User: How does a nanobody cover a site where greasy helix and strand side chains lie among lysines and other polar groups? The target is an Arm DNA-binding domain-containing protein from Flavobacteriaceae.

Target sequence: MNKHKIRVLFVIALNRIKKNNQAPIYCRITYNKKRKKFSTGIFINPDDWNSKQQIAKPPNKYKNLNTQLSLISQKINEAFLMLQILPNG

Starting nanobody: EVQLVESGGGLVQPGGSLRLSCAASGVISSLNVMGWFRQAPGKGREFVATHKDLLGTYRTNYADSVKGRFTISRDNAGNSVYLQMNSLRAEDTAVYYCLFMQLGIRGGQILHRYWGQGTQVTVSS

Computed backbone of the complex, before any changes:
């Protein structure tokens, strides 16, 4: 790793909440004090989201959603590493 | 959804110069790498140079064989990358391909990679 670390955080966009009380989850990437948000395409009732623990609760209800978020975070870390270590084709 | 247009190739004598351009159009994120690879006849595609934009932290990398002779740069908008090739040698003869990679969440894909069509550079007396 170089001197700067990537940080990945999921954030709920309450200002975009739908009538069915579903809000979109964005992925916020922070690197070198700069930030960029990406839509995950995933939605959650904000009352079920624990921002400190970065999971949807209860875990048994949201097993698939929490797995998807974990995979997105893993893939983002892998993709960012790829952008840093080029060349590999 | 990203298109790459390459230009600037041609025939040049040893010691000469050429400038390659690659313009990207479409949806561009501020987490991307633009660069150049080349492929000589009968050989694999090899790295030449990259210019990385990591949320405004810029980095360049060069293959050892081109350091000091080639310079990669980007325009202010960051949508075009250039390769200034000086002191060209016969071994630089190849098809040069523009690479564009970016990070973006689209469907199930996070890393997106695009290649240009290639432009021929021929260094011959």
């Amino acid at each position: 790793m170089n001197k700067h670390k990537i940080r990945v955080l999921f954030v709920i966009a309450l200002n975009r909440i739908k009538k069915n009380n579903q809000a979109p989850i964005y992925c916020r990437i922070t690197y070198n004090k700069k930030r960029k948000k990406f839509s995950t395409g995933i939605f959650i009732n904000p009352d079920d989201w624990n921002s400190k623990q970065q999971i949807a609760k209860p875990p048994n209800k949201y097993k698939n959603l929490n797995t998807q978020l974990s995979l997105i975070s893993q893939k983002i870390n892998e993709a960012f590493l790829m952008l840093q270590i080029l060349p590999n084709g | 959804e990203v298109q790459l247009v390459e230009s600037g190739g041609g025939l040049v004598q040893p010691g000469g110069s050429l400038r390659l351009s690659c313009a990207a159009s479409g949806v561009i994120s501020s987490l991307n790498v633009m660069g150049w690879f080349r492929q000589a006849p009968g050989k694999g595609r090899e790295f030449v140079a990259t210019h990385k934009d990591l949320l405004g932290t810029y980095r360049t990398n060069y293959a050892d064989s081109v350091k000091g002779r080639f310079t990669i740069s980007r325009d202010n908008a960051g949508n075009s990358v250039y390769l200034q090739m000086n002191s060209l040698r016969a071994e630089d003869t190849a098809v040069y391909y523009c690479l564009f990679m970016q990070l973006g969440i689209r469907g199930g894909q996070i890393l997106h990679r695009y290649w240009g069509q290639g432009t021929q550079v021929t260094v011959s007396s």

Advisor: It has to bury the nonpolar surface while leaving polar groups either water or a partner. Every structure and outcome here is computed, with no experimental confirmation. Numbering runs sequentially along each chain, without an antibody scheme. Substitutions are always in the binder, and the baseline is the best design so far.

User: Would L31V, G56T and L111F together strengthen the grip on the target?

Advisor: No, they weaken the predicted grip. In CDR1, L31 lies against target I29, F38 and F80, while V31 reaches only F80. In CDR2, T56 adds a hydrogen bond to target K34, which glycine only grazes. In CDR3, F111 covers target A79, M82 and L83 just as leucine does. This round cannot separate their effects, and the starting design stays the baseline.

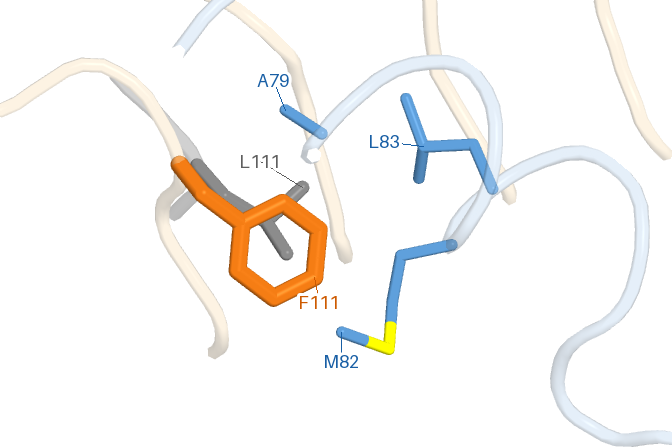
L111F beside target A79, M82 and L83, with the old side chain gray, the new one orange and target residues blue. These views use one predicted model apiece and draw its polar contacts as dashes; a bond that most other predictions lack is treated as absent in the text.

User: Is binding preserved, improved or reduced following L31F, K52D and L111F?

Advisor: Greatly reduced, in the prediction. F31 trades leucine's partners for target I6 and L83, and F111 holds only target A79. K52 in CDR2 donates a hydrogen bond to the backbone of target Q84, while D52 finds no lasting contact. A short carboxylate cannot stand in as a donor, which may be part of the loss.

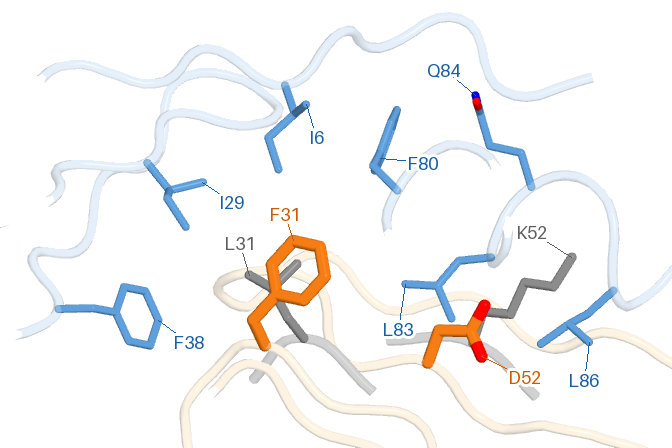
L31F and K52D with target I6, I29, F38, F80, L83, Q84 and L86.

User: Should K52F with G104S be considered a downgrade from the baseline?

Advisor: Yes, a predicted downgrade. F52 rests against target Q84, but its ring cannot supply lysine's hydrogen bond. In CDR3, G104 skims target F38 and S104 has no stable partner. The missing bond is a plausible cause, though neither substitution is isolated.

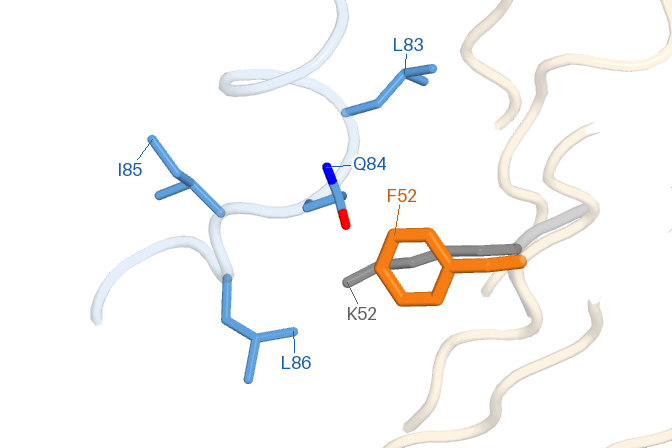
K52F beside target L83, Q84, I85 and L86.

User: How does L31V alone bind compared with the baseline?

Advisor: It is predicted to bind more tightly, and becomes the baseline. Valine keeps target F80 but gives up I29 and F38, so the contacts do not explain the gain. The result does suggest that G56T, L111F or their combination causes the loss in the first round.

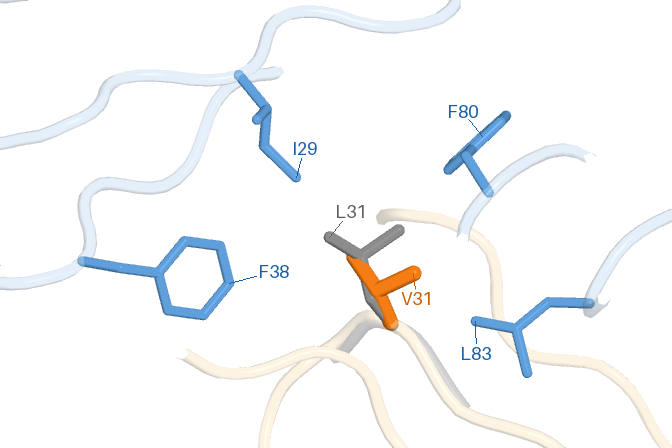
L31V with target I29, F38, F80 and L83.

User: Does V33L give better affinity than this baseline?

Advisor: No, far poorer predicted affinity. V33 in CDR1 sits against target L83, whereas the leucine variant has no reliably placed complex. With no new contacts to read, the cause stays open.

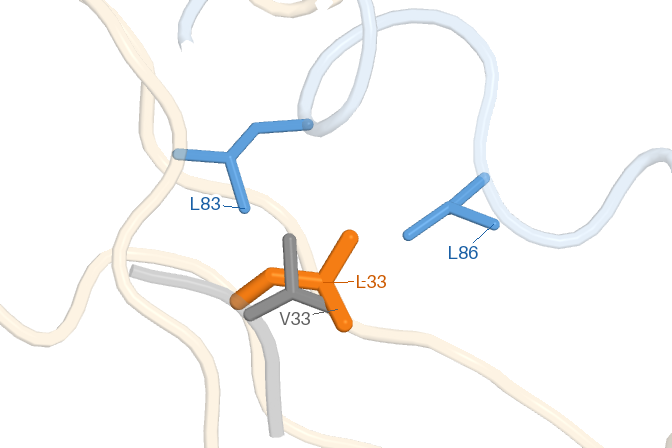
V33L laid onto the earlier design's pose, beside target L83 and L86.

User: Would you classify G56Q, T57I and M101L together as affinity-enhancing, affinity-reducing or neutral?

Advisor: Strongly affinity-reducing, as modelled. The binder shifts, and neither Q56 nor I57 engages the target consistently. T57 in CDR2 lies against target Y31 and hydrogen-bonds to N32, a bond that isoleucine's side chain cannot make. M101 in CDR3 covers target L83 and L86, while L101 only brushes L86. Any of these changes could contribute.

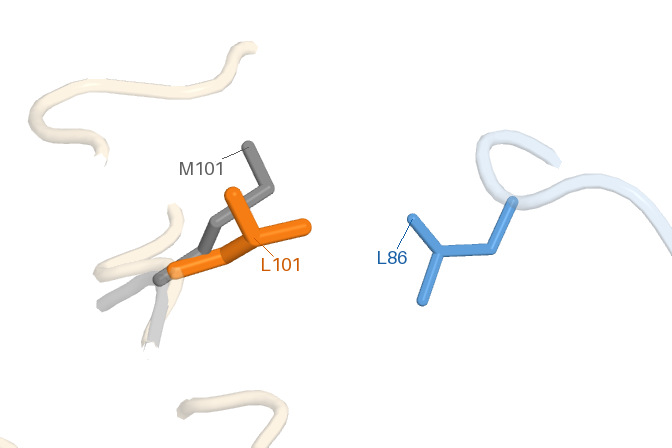
M101L near target L86, with the old binder laid onto the new pose.

User: Would V31I with K52A strengthen the grip?

Advisor: No, the predicted grip weakens. I31 extends from target F80 to I29 and F38. However, the baseline's K52 hydrogen-bonds to the backbone of target Q84 and L86, and A52 merely grazes L83. Losing those bonds may outweigh the added nonpolar contact.

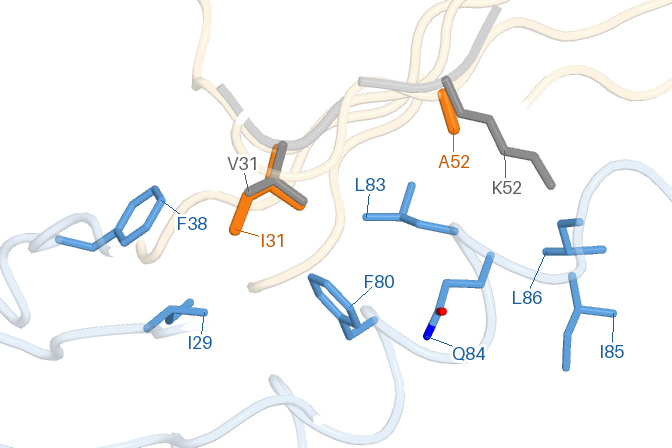
V31I and K52A with target I29, F38, F80, L83, Q84, I85 and L86.

User: Is binding preserved, improved or reduced following V33L with I110V?

Advisor: Sharply reduced, by prediction. V33 contacts target L83, and I110 in CDR3 lies along target K75 and I76, but neither replacement keeps a regular contact. V33L alone already does great harm on this baseline, so little can be concluded about I110V.

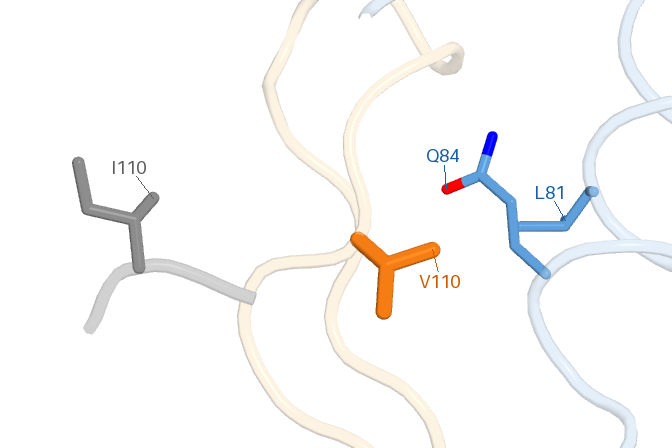
I110V with target L81 and Q84, the old binder laid onto the new pose.

User: Is L54V with I105T a downgrade?

Advisor: Yes, a large predicted downgrade, with no dependable pose. In the baseline, L54 in CDR2 meets target Y31 and F80, and I105 in CDR3 meets target F38. Valine shortens one side chain and threonine makes the other more polar, so poorer cover of these aromatic rings is a reasonable guess.

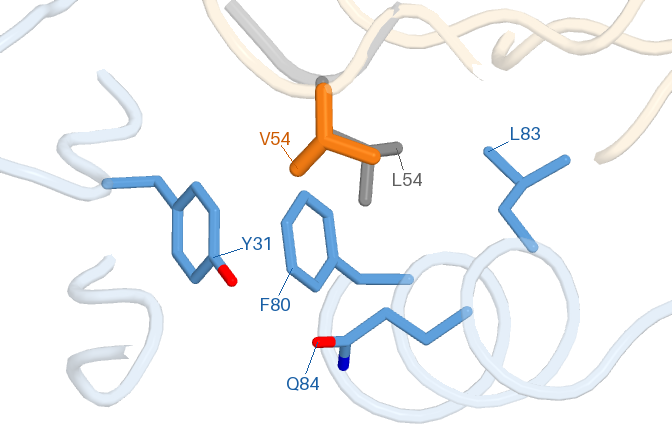
L54V laid onto the earlier design's pose, with target Y31, F80, L83 and Q84.

User: How does a variant with V31I, Q102E and R113K compare with the baseline?

Advisor: It is expected to bind more tightly, and all three substitutions carry forward. I31 again adds target I29 and F38 to F80. Binder L103 gains target A79, and the backbone of binder G108 hydrogen-bonds to target K75. CDR3 positions 102 and 113 have no persistent target contact before or after. Isoleucine is the most visible explanation, but indirect effects from the other two remain possible.

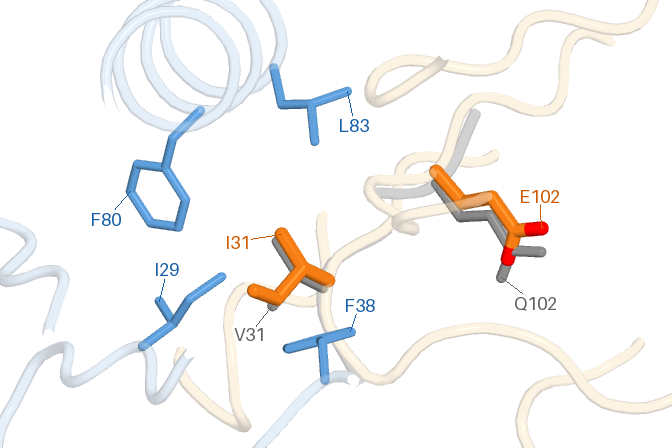
V31I and Q102E with target I29, F38, F80 and L83.

User: Does V33L give better affinity on this new baseline?

Advisor: No, about equal predicted affinity, and valine stays. V33 sits against target L83 and L86, which L33 only skims. New contacts from binder T50 to target P87 and binder K52 to target L83 may compensate. Since V33L is so damaging on the previous baseline, its effect seems to depend on the surrounding sequence.

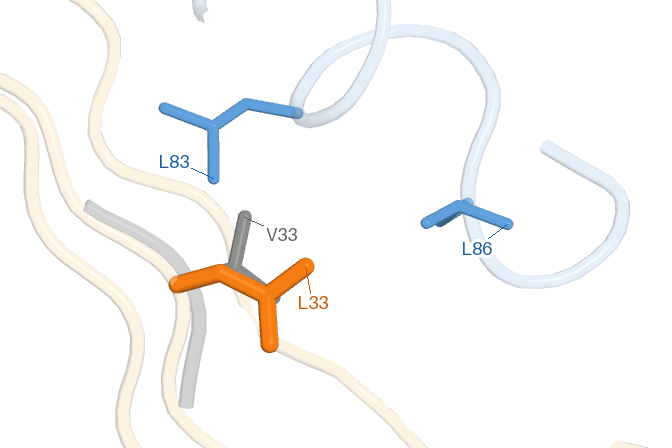
V33L beside target L83 and L86.

User: Is K52A alone affinity-enhancing, affinity-reducing or neutral?

Advisor: Affinity-reducing, in the prediction. K52 lies against target L86 and hydrogen-bonds to the backbone of Q84 and L86, while alanine hardly reaches L83. This isolates the lysine's contribution. Backbone carbonyls at a helix end often lack partners, which probably suits a long, positively charged donor.

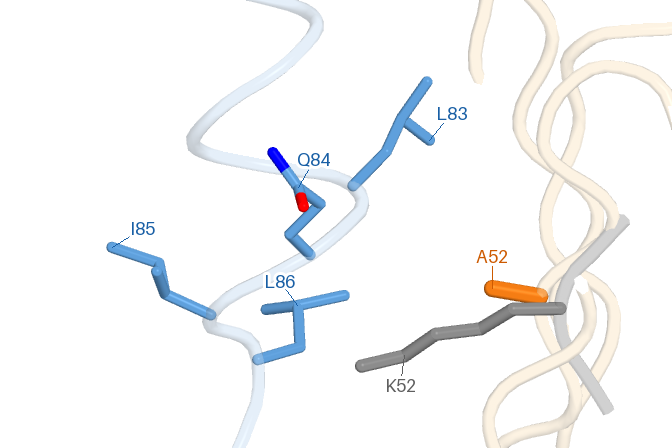
K52A beside target L83, Q84, I85 and L86.

User: Would V33A, K52P and I105L strengthen the grip?

Advisor: No, the modelled grip is weaker. A33 loses target L86 and only brushes L83. P52 forfeits lysine's hydrogen bonds, and L105 keeps target F38 and T40 but loses C27. Removing lysine could be enough to explain this, so the other two are hard to judge.

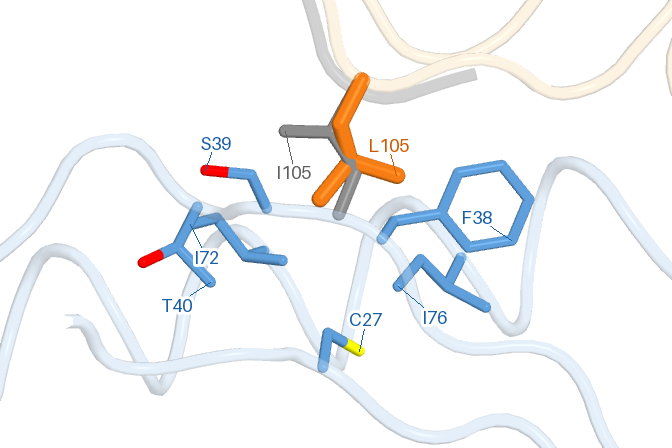
I105L with target C27, F38, S39, T40, I72 and I76.

User: Is binding preserved, improved or reduced following G104L with G108Y?

Advisor: Improved, as predicted, and both join the baseline. G108 in CDR3 offers a backbone hydrogen bond to target K75, whereas Y108 spreads across target Q68, L71, I72 and K75. Tyrosine suits such a helix face, with a ring for the nonpolar parts and a hydroxyl that tolerates water. Position 104 goes from no lasting contact to a light touch on target F38. Y108 is the likelier contributor, although it is not tested alone.

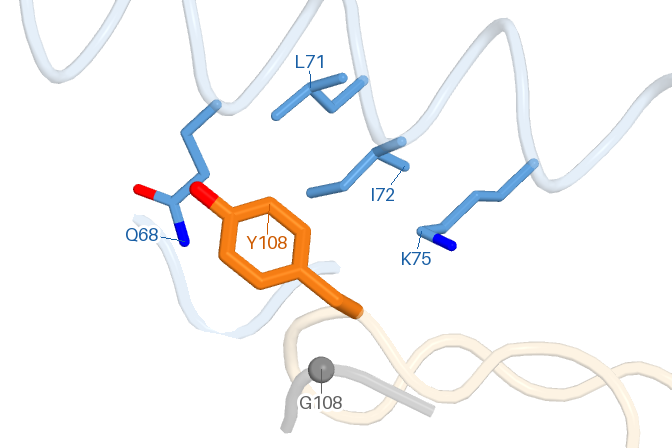
G108Y with target Q68, L71, I72 and K75.

User: Should S30D with G107N count as a downgrade?

Advisor: Yes, a computed downgrade. S30 in CDR1 only grazes target K36, and D30 forms a salt bridge with it. In CDR3, N107 loses glycine's slight contact with target I72, and neighboring Y108 loses target L71. An exposed salt bridge may gain little against water, and replacing glycine may disturb the loop.

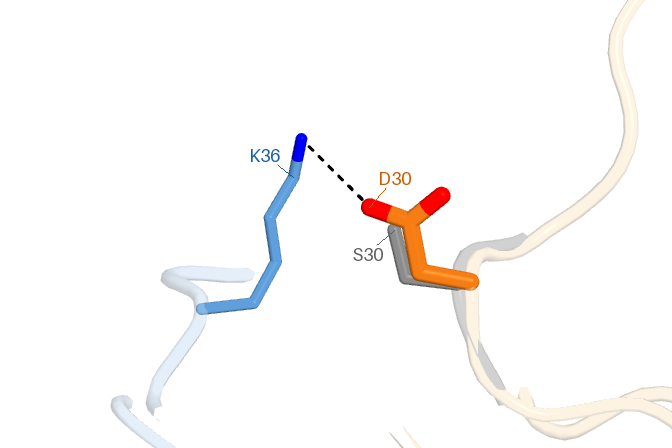
S30D beside target K36.

User: How does S30D with L111F bind compared with the baseline?

Advisor: More weakly, according to the prediction. D30 again pairs with target K36, and F111 retains leucine's partners, target A79, M82 and L83. Elsewhere, binder V33 loses target L86 and binder K52 loses a hydrogen bond to the backbone of target L83. The larger ring may unsettle this patch, but the blame cannot be assigned to either substitution.

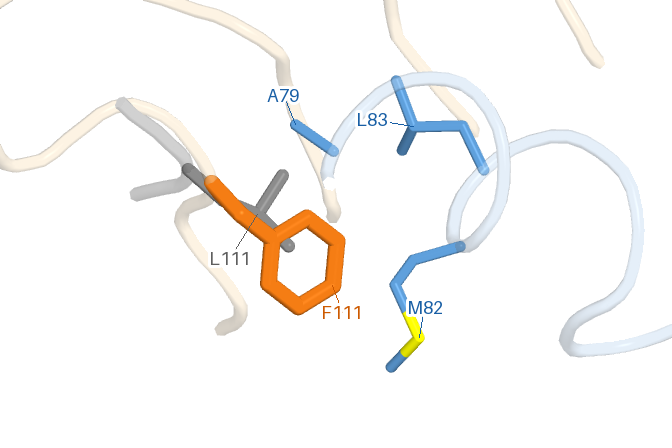
L111F beside target A79, M82 and L83.

User: Which design is best overall?

Advisor: The one with L31I, Q102E, G104L, G108Y and R113K relative to the start. It is predicted to bind far better than the starting nanobody, with a confidently modelled interface.

Final sequence: EVQLVESGGGLVQPGGSLRLSCAASGVISSINVMGWFRQAPGKGREFVATHKDLLGTYRTNYADSVKGRFTISRDNAGNSVYLQMNSLRAEDTAVYYCLFMELLIRGYQILHKYWGQGTQVTVSS

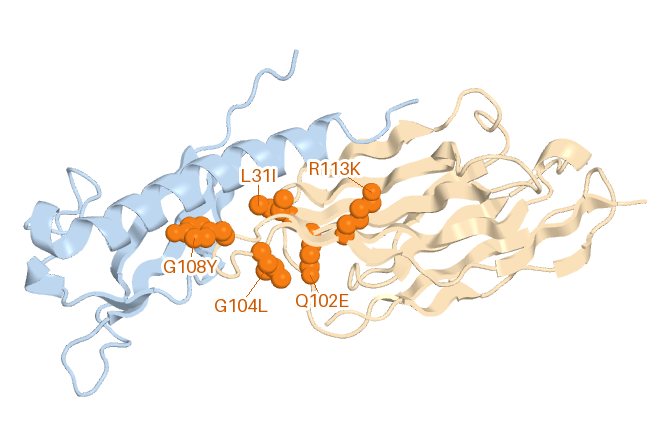
The whole final complex, with the target pale blue, the binder pale orange and side chains that differ from the start as orange spheres.

User: What does this target want from a binder?

Advisor: The predictions favor broad nonpolar cover with a few well-placed hydrogen bonds. At binder position 31, facing target I29, F38 and F80, they favor a beta-branched side chain, valine or isoleucine. Binder V33, M101, L103, I110 and L111 line the target from K75 to L86, and framework F37 and F47 meet target P87. L54, L55 and I105 add aliphatic cover on the target's strands, while tyrosine at 108 extends the interface over target Q68 to K75.

The clearest polar preference is binder K52, bonding to the backbone of target L83, Q84 and L86. Every variant replacing it fares worse. Binder T57 also supplies a hydrogen bond to target N32.

The predictions discourage V33L, which is neutral at best. With less certainty, because these appear only in combinations, they disfavor phenylalanine at 31 or 111, aspartate at 30, and smaller or more polar side chains at 54 and 105. An added salt bridge or hydrogen bond does not by itself ensure better predicted binding.